Designing a minibinder against maleylpyruvate isomerase

Target, maleylpyruvate isomerase from Gammaproteobacteria: MQLYGYWRSSAAYRVRIALNLKRIPYQYIAVNLLKNGGEQHSPEFHTLNSNELVPVLVHGGLRLNQSLVILDYLDEQFPEPLLVPLSGEKRYLIRALAHDIAVDIHPLNNLRVQQYLTAQAKLNQQAKEKWLKHWIYRGFCSLENKLADSAGKYCVGSEVSLVDVCLVPQVYNALRLEMDLGPFPTIERLYHTLNQKEAFAMAQPERQPDAVLSKP

Starting binder, 91 residues: NKELEKLEKLFLKFRKKQYKWVDKHPHVPEYIVDDGYRLLFIIYDRAHDALEQGNIEFAKEKFEKFYERLEKFKEFFKKLKKEVEEEEAKQ

Modelled complex:
């Protein structure tokens, strides 16, 4: 089991959490998205994923991109614990909430969007920060409303689900932008609760071997 | 950059000191300390990125934010230690 990722990648963070929750040993292969113009653009990485994005999971000769597809694959191959129930209304509630985060919120903050805003749209740092915060804030407004209805101990009831796996990386991104979570009390509580779990704690970006201060 | 090196040294010293104390007090949840560490780490990383991008003014803003946050966490840690030691003294 190999995971190609980057410590600051929100999508790679989701996969780390899921691998830890399922207790799957894996080899972490760092792809530095900033160094040397971005290692994801190398011929070697392009062969793994022509989209030139992390994460990529390699297992049994299969190469998977897209964090949500990777998580679905892990649920199928390693069902203990399931991140998504096999049936019932909770199945679709969990998938929809996860898509609200991973498909609607996160892509507007992605590195390649940030690079376009600077290089092509000519935004200064302040304007870029405003773009990043705006789209997280808009997404968190509706997410907070939905989670107020669905949450128990975790995002949906009392069991960790795909929503929790997507939420924690997105809140980390909000905190990187120094966003105030005061308007989102349910999201803030869930972030704290989930990070107390070992699987989430060990997946934290600052604990990864490619993090800037992880050097001796 | 000399200022970034100073932040790095302060961060590593702070991390070592905090986790050494937590190791001696296993009933204290590690996450209480982790939150302050994460915020300092984030600010350091953004200062590092700003310097690599040549954005000196943004880097200076992050240096100031780092010192401010470090002082807040030192105060929090002082209070935490006092509370833990007082609880241990009641046993």
């Amino acid at each position: 089991m190999q995971l190609y990722g980057y410590w600051r990648s929100s999508a790679a963070y989701r996969v780390r959490i899921a691998l830890n929750l399922k207790r799957i040993p894996y080899q972490y292969i760092a792809v530095n998205l900033l160094k040397n113009g971005g290692e994801q653009h190398s011929p070697e990485f392009h062969t793994l994923n022509s989209n030139e994005l992390v994460p990529v999971l390699v297992h049994g000769g299969l190469r998977l991109n897209q964090s949500l597809v990777i998580l679905d694959y892990l649920d199928e191959q390693f069902p203990e614990p399931l991140l998504v129930p096999l049936s019932g209304e909770k199945r679709y509630l969990i998938r929809a909430l996860a898509h609200d985060i991973a498909v609607d919120i996160h892509p507007l903050n992605n590195l390649r969007v940030q690079q376009y805003l600077t290089a092509q749209a000519k935004l200064n740092q302040q304007a870029k920060e405003k773009w990043l915060k705006h789209w997280i804030y808009r997404g968190f407004c509706s997410l907070e409303n939905k989670l107020a209805d669905s949450a128990g101990k975790y995002c949906v009831g009392s069991e960790v689900s795909l929503v929790d796996v997507c939420l924690v990386p997105q809140v980390y991104n909000a905190l990187r932008l120094e966003m105030d979570l005061g308007p989102f009390p349910t999201i803030e509580r869930l972030y704290h609760t989930l990070n107390q779990k070992e699987a989430f704690a060990m997946a934290q970006p600052e604990r990864q071997p490619d993090a800037v201060l992880s050097k001796p | 950059n000399k200022e970034l090196e100073k932040l790095e040294k302060l961060f590593l010293k702070f991390r070592k000191k905090q986790y050494k104390w937590v190791d001696k007090h296993p009933h204290v949840p590690e996450y209480i300390v982790d939150d302050g560490y994460r915020l300092l780490f984030i600010i350091y990383d953004r200062a590092h990125d700003a310097l690599e991008q040549g954005n000196i003014e943004f880097a200076k803003e992050k240096f100031e934010k780092f010192y401010e946050r470090l002082e807040k966490f030192k105060e929090f840690f002082k209070k935490l230690k006092k509370e833990v030691e007082e609880e241990e003294a009641k046993q």

The site combines the target's loop residues Trp7, Arg8, Val212 and Leu213 with helical surfaces around Arg176, His192 and Glu206. The binder meets this mix of charged and hydrophobic groups mainly through helix 2, with helices 1 and 3 touching the edges. All structures here are computed, and effects on binding are judged from those models rather than measured. Each round mutates the current lead, which at first is the starting binder.

Round 1. What does Phe11Gln/Asp45Gln do? Binder Phe11 rests on target Leu213, while Asp45 lies against target Trp7 and Val212 and forms salt bridges with Arg8 and Arg176. Prediction: The modelled interface deteriorates sharply, and the binder can no longer be placed reliably. Losing the charge that pairs with the arginines is a plausible cause, though the loss of a hydrophobic contact may contribute.

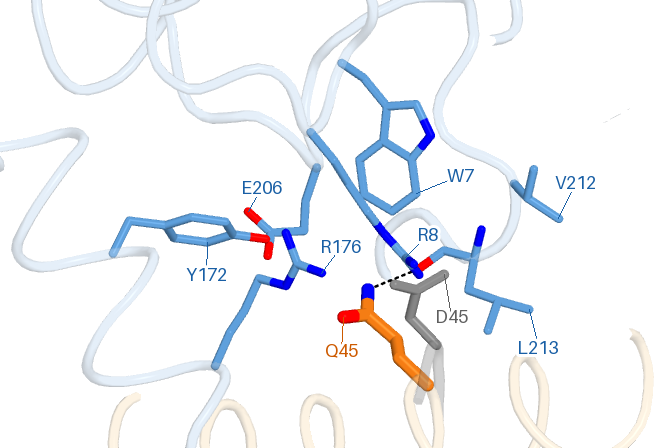
Asp45Gln, with the old side chain in gray, the new one in orange and target residues, including Trp7, Arg8 and Arg176, in blue. Each close-up shows one of several predicted models, with close polar atoms joined by dashes; the text counts only contacts that most of the models share.

Round 2. How does Phe11Leu/Asp35Tyr fare? Phe11 contacts target Leu213 from helix 1, and Asp35 hydrogen-bonds to target His192 from helix 2. Prediction: The pair is predicted to boost binding, and this variant becomes the current lead. Leu11 only grazes Leu213, but Tyr35 lies against target Tyr191 and His192, and binder Tyr31 gains contacts with target His192 and Asn195. The broader aromatic patch probably helps, although neither mutation is tested alone.

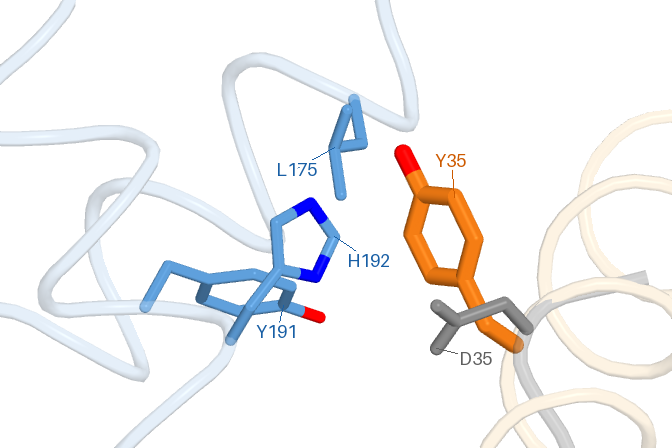
Asp35Tyr beside target Leu175, Tyr191 and His192.

Round 3. What follows from Tyr37Trp/Tyr44Ile? On helix 2, Tyr37 meets target Glu206, and Tyr44 covers target Val212 and Leu213. Prediction: This variant is predicted to bind far worse. Trp37 still meets Glu206, but Ile44 keeps only a faint contact with Leu213, and binder Arg38, Ile42 and Asp45 each lose some packing. Isoleucine may be too short to cover the loop, or the larger tryptophan may shift the helix.

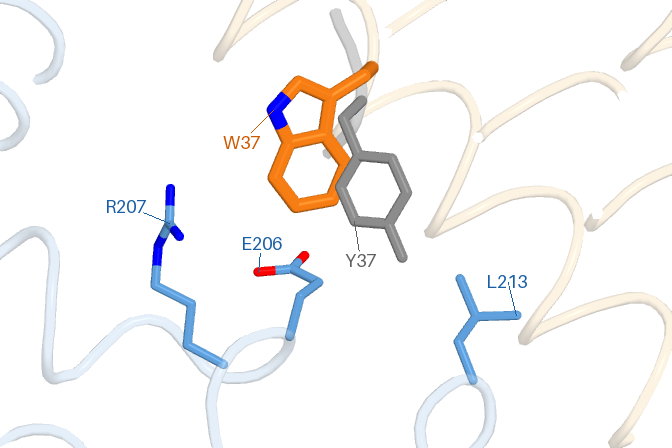
Tyr37Trp with target Glu206, Arg207 and Leu213.

Round 4. What about Asn55Asp/Phe58Trp? Asn55, in a binder loop, brushes target Gln125, and Phe58 leans on the same residue from helix 3. Prediction: The modelled interface deteriorates. Asp55 still brushes Gln125, Trp58 extends to target Glu129, and binder Gln53 gains a hydrogen bond to Gln125. These added contacts do not explain the decline.

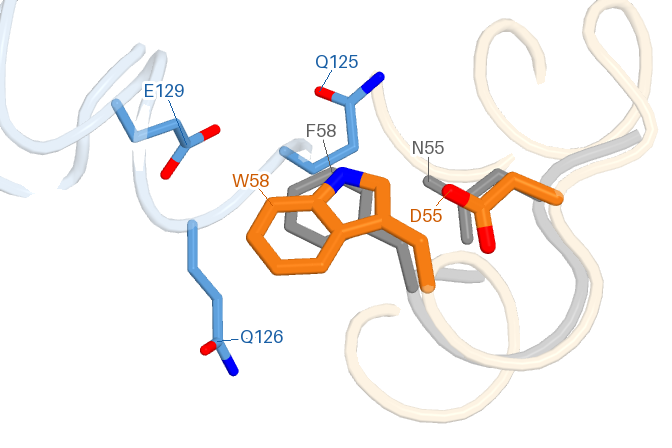
Phe58Trp and Asn55Asp near target Gln125, Gln126 and Glu129.

Round 5. What is the effect of Tyr35Val/Arg46Glu? Tyr35 sits against target Tyr191 and His192. Binder Arg46 forms salt bridges with target Glu129 and Glu178 and hydrogen-bonds to the backbone of target Arg176, close to that residue's positive charge. Prediction: The mutations are predicted to diminish binding greatly, leaving no dependable model of the complex. Glu46 would probably be repelled by the target glutamates, and valine offers much less surface than tyrosine.

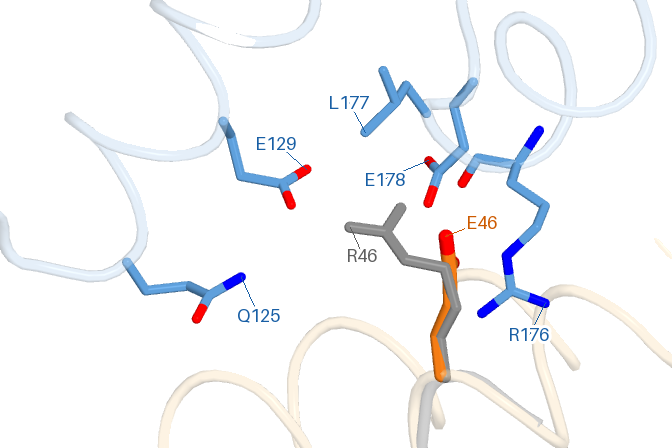
Arg46Glu, overlaid on the earlier design's pose, with target Glu129, Arg176 and Glu178.

Round 6. How does the interface respond to Phe41Ile/Ile42Trp? In the middle of helix 2, Phe41 touches target Trp7, Glu206, Val212 and Leu213, while Ile42 fits against target Tyr172, Leu175 and Arg176. Prediction: It deteriorates severely in the model. Ile41 retains only Glu206. Trp42 keeps the old partners and hydrogen-bonds to Glu206, but binder Asp34 loses its salt bridge to target Arg207. Removing bulk at one position and adding it next door likely disturbs how the helix sits.

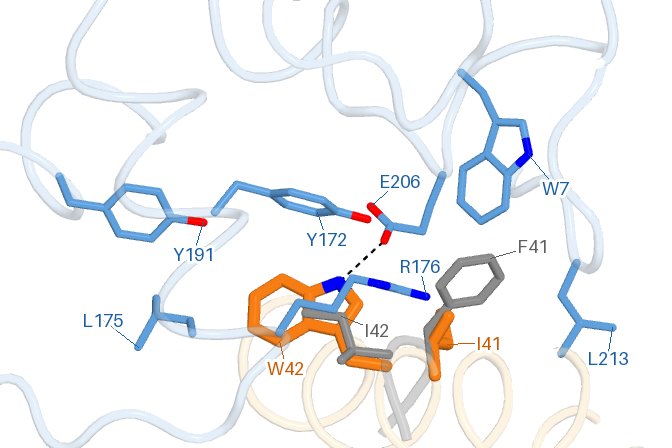
Ile42Trp and Phe41Ile among target Trp7, Tyr172, Leu175, Arg176 and Glu206.

Round 7. What happens with Asp45Pro/Glu61Trp? Asp45 pairs with target Arg8 and Arg176, whereas Glu61, on helix 3, has no lasting target contact. Prediction: The design is predicted to bind much worse, and its position on the target becomes uncertain. Proline removes the negative charge and tends to break helices, so it is the likelier cause.

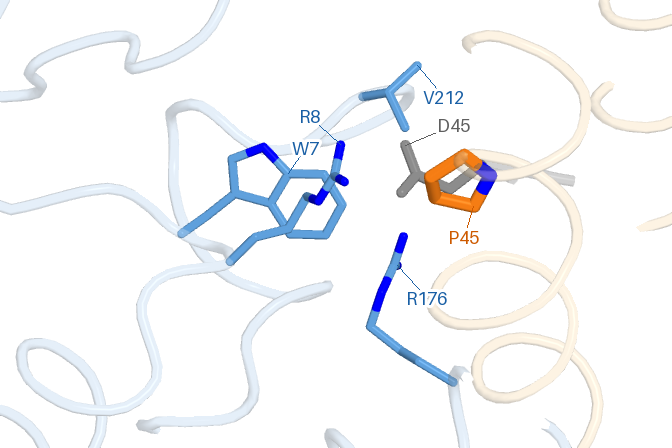
Asp45Pro, overlaid on the earlier design's pose, with target Trp7, Arg8, Arg176 and Val212.

Round 8. Where does Tyr35Thr/Tyr44Leu rank? Tyr35 contacts target Tyr191 and His192, and Tyr44 contacts target Val212 and Leu213. Prediction: The modelled interface deteriorates markedly. Thr35 makes no consistent contact, Leu44 reaches only Leu213, and binder Tyr31 loses its hydrogen bond to His192. The smaller side chains seem unable to span the gaps that the rings fill.

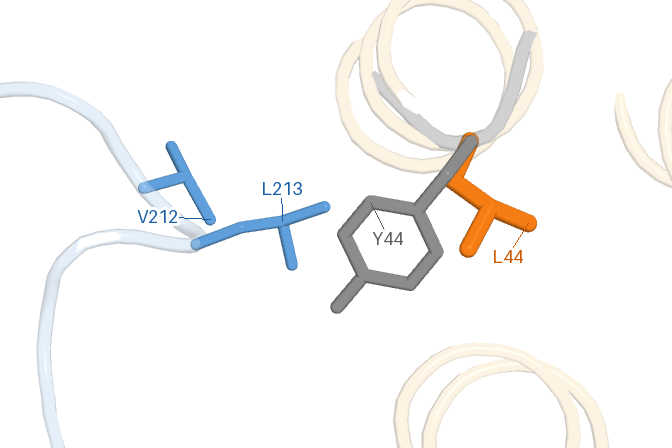
Tyr44Leu next to target Val212 and Leu213.

Round 9. What does Lys17Pro/Trp21Phe do? Both positions are on helix 1, and neither holds a contact with the target. Prediction: The pair is predicted to diminish binding substantially. The new residues also stay off the target, yet binder Tyr31 loses its hydrogen bond to target His192, and binder Tyr37 leaves target Glu206. The effect is probably indirect: proline may distort helix 1, and the smaller ring may loosen the binder's own packing.

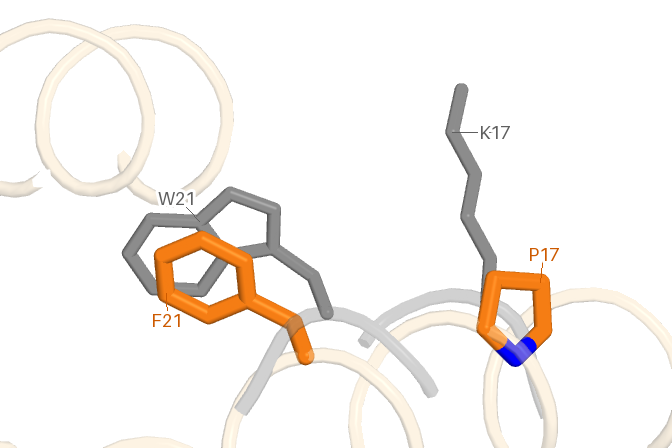
Lys17Pro and Trp21Phe, with no target residue close enough to draw.

Round 10. How does Asp45Val/Asn55Thr compare with the current lead? Asp45 bridges target Arg8 and Arg176, and Asn55 lightly touches target Gln125. Prediction: It is predicted to bind far worse. Val45 rests against target Trp7 and Arg8 but cannot form salt bridges, and Thr55 has no stable partner. Hydrophobic contact appears to be a poor substitute for charge pairing at position 45.

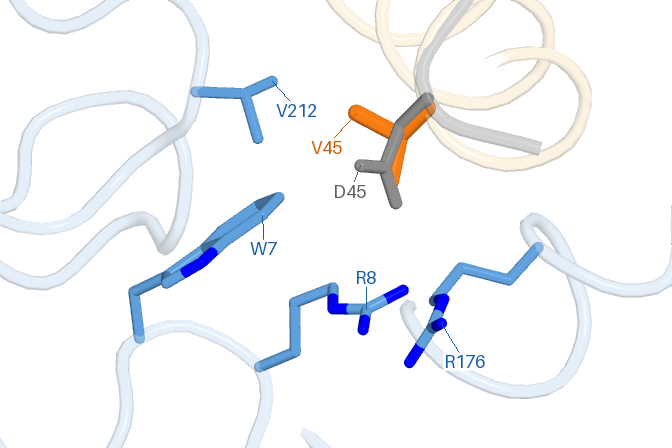
Asp45Val facing target Trp7, Arg8, Arg176 and Val212.

Round 11. What comes of Leu12Phe/Tyr35Phe? Leu12, on helix 1, has no regular target partner, while Tyr35 lies on target Tyr191 and His192. Prediction: The modelled interface deteriorates. Phe35 keeps both partners and Phe12 reaches target Leu213, but binder Tyr37 slips off target Glu206. The contacts leave it unclear whether the missing hydroxyl or the added bulk is responsible.

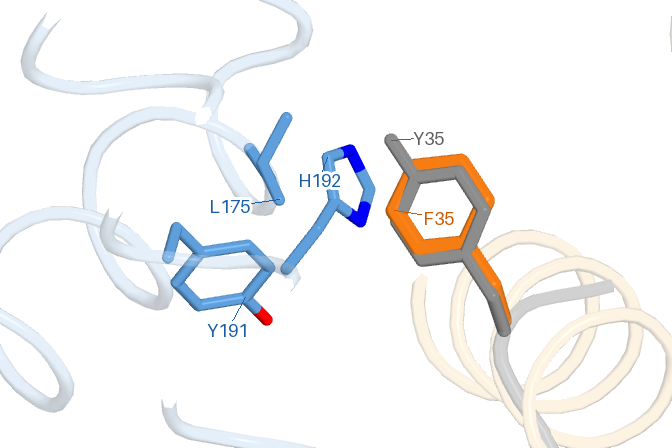
Tyr35Phe alongside target Leu175, Tyr191 and His192.

Round 12. What about Arg15Phe/Arg38Gln? Arg15, on helix 1, makes no lasting contact. Arg38, on helix 2, lies against target Tyr172, hydrogen-bonds to target Tyr191 and Gln204, and forms a salt bridge with target Glu206. Prediction: The modelled interface improves, making this variant the current lead. Gln38 stays against Tyr172 and hydrogen-bonds to Tyr191 and Glu206. Phe15 only skims target Pro216, but binder Leu12 now meets target Leu213, and binder Tyr19 engages target Lys215 and Pro216. Shedding positive charge may let helix 1 approach Lys215, though the two mutations cannot be credited separately.

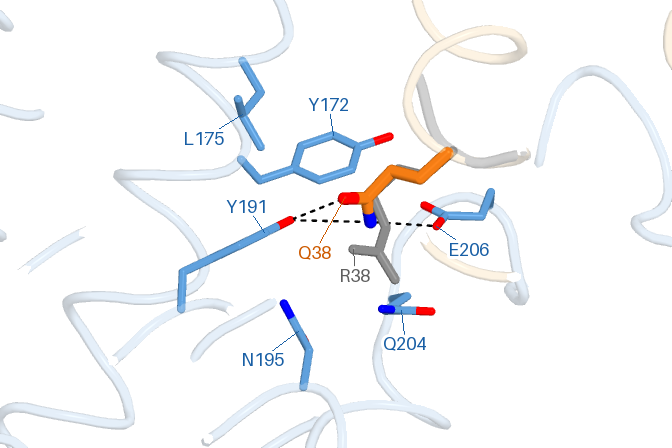
Arg38Gln among target Tyr172, Tyr191, Gln204 and Glu206.

Round 13. How does Asp45Asn/His48Ile fare? Asp45 pairs with target Arg8 and Arg176, and both it and His48, a helical turn away, touch target Val212. Prediction: This variant is predicted to bind worse. Asn45 keeps target Trp7 and hydrogen-bonds to Arg176, but the salt bridges vanish and Ile48 falls out of contact. Since asparagine nearly matches aspartate in shape, the missing charge is a likely cause, perhaps along with the lost Val212 contacts.

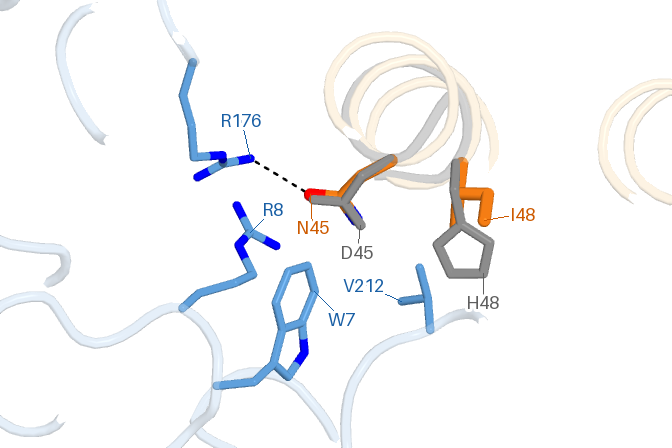
Asp45Asn and His48Ile with target Trp7, Arg8, Arg176 and Val212.

Round 14. What is the effect of Tyr31His/Glu61Lys? Tyr31, on helix 2, hydrogen-bonds to target His192 and touches target Asn195 and Gln196, while Glu61 has no regular partner. Prediction: Modelled binding is essentially unchanged, and the current lead stays. His31 preserves the hydrogen bond and the Gln196 contact, and Lys61 remains off the interface. A smaller polar ring apparently does much the same job.

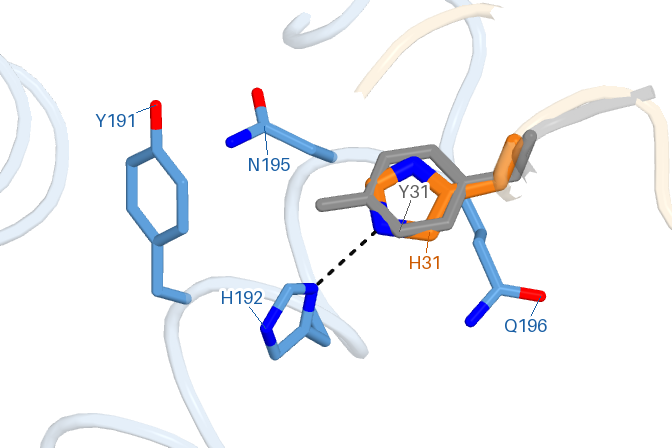
Tyr31His near target His192, Asn195 and Gln196.

Round 15. What happens with Tyr44Phe/Ala89Glu? Tyr44 covers target Val212 and Leu213, and Ala89, at the end of helix 3, makes no consistent contact. Prediction: The modelled interface holds about level, and the mutations are not carried forward. Phe44 covers the same residues, and Glu89 gains no partner. This suggests that the ring at position 44 matters more than its hydroxyl.

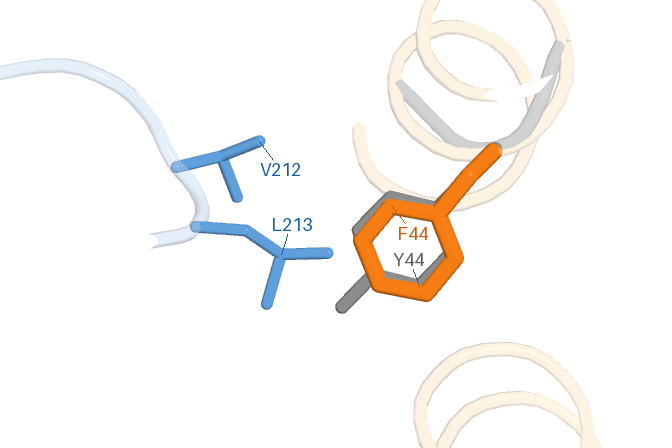
Tyr44Phe beside target Val212 and Leu213.

Round 16. What follows from Tyr19Gln/Gln38Asn? Tyr19 hydrogen-bonds to target Lys215 and rests on target Pro216, while Gln38 contacts target Tyr172, Tyr191 and Glu206. Prediction: Together they are predicted to diminish binding. Gln19 loses hold of the target. Asn38 still touches Glu206 but gives up Tyr172 and Tyr191, hydrogen-bonding instead to target Gln204 and Lys215. Shorter reach at either position could account for the decline.

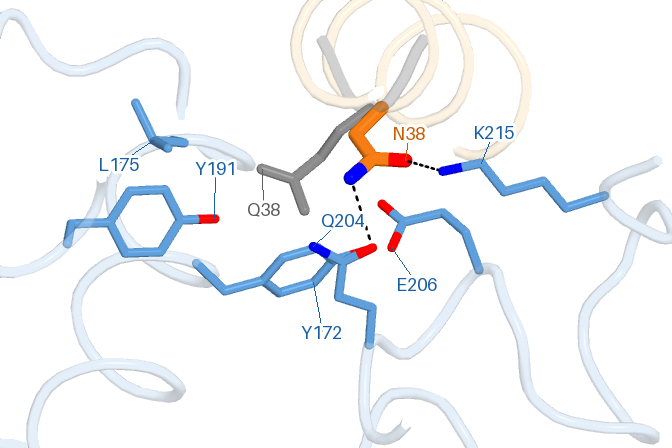
Gln38Asn with target Tyr172, Tyr191, Gln204, Glu206 and Lys215.

Round 17. Where does Tyr37Ile/Arg46His rank? Tyr37 lies against target Glu206, Lys215 and Pro216, and Arg46 links target Glu129, Glu178 and the backbone of Arg176. Prediction: The design is predicted to bind much worse. His46 keeps the backbone hydrogen bond but neither salt bridge, Ile37 retains only Lys215, and binder Tyr19 loses its target contacts. A short, mostly neutral histidine probably serves the glutamates poorly, and losing the ring at position 37 may add to the cost.

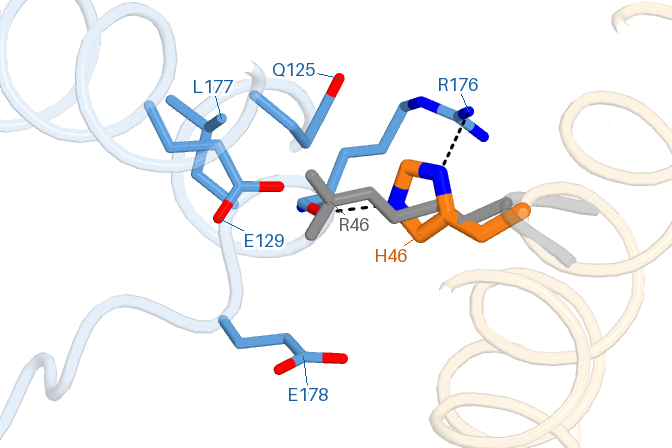
Arg46His near target Glu129, Arg176 and Glu178.

The best design overall comes from round 12. It carries Phe11Leu/Arg15Phe/Asp35Tyr/Arg38Gln, has a confidently modelled interface and is predicted to bind far better than the starting binder.

Final sequence: NKELEKLEKLLLKFFKKQYKWVDKHPHVPEYIVDYGYQLLFIIYDRAHDALEQGNIEFAKEKFEKFYERLEKFKEFFKKLKKEVEEEEAKQ

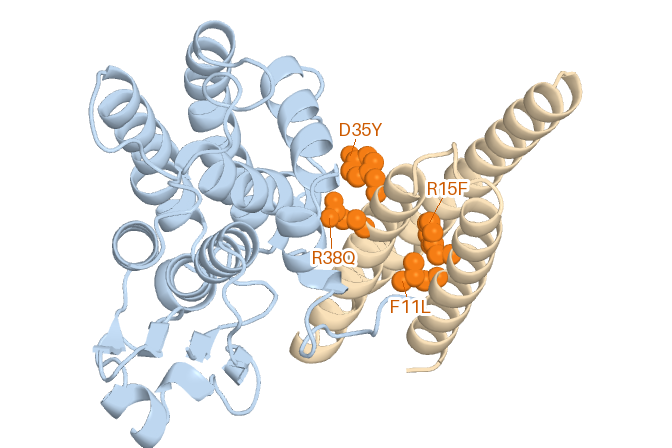
The whole final complex, with the target in pale blue, the binder in pale orange and side chains that differ from the start as orange spheres.

What does this target want from a binder? Because the mutations come in pairs, preferences at single positions are inferred. The predictions favor a helix 2 with matching charges: Asp45, supported by Asp49, facing target Arg8 and Arg176, and Arg46 facing target Glu129 and Glu178. They also favor Phe41 beside a compact Ile42, tyrosine or phenylalanine at 44, and tyrosines at 35 and 37. Position 31 accepts either tyrosine or histidine as a hydrogen-bonding ring. Neutral Gln38 does well in combination with Phe15, with binder Tyr19 reaching the target's Lys215 and Pro216.

The predictions weigh against removing the charge at binder position 45 or 46, trading the helix 2 rings for smaller aliphatic or polar side chains, and placing proline within a helix. Larger rings at 12, 37, 42 and 58 appear only in poorer variants, even where they add contacts.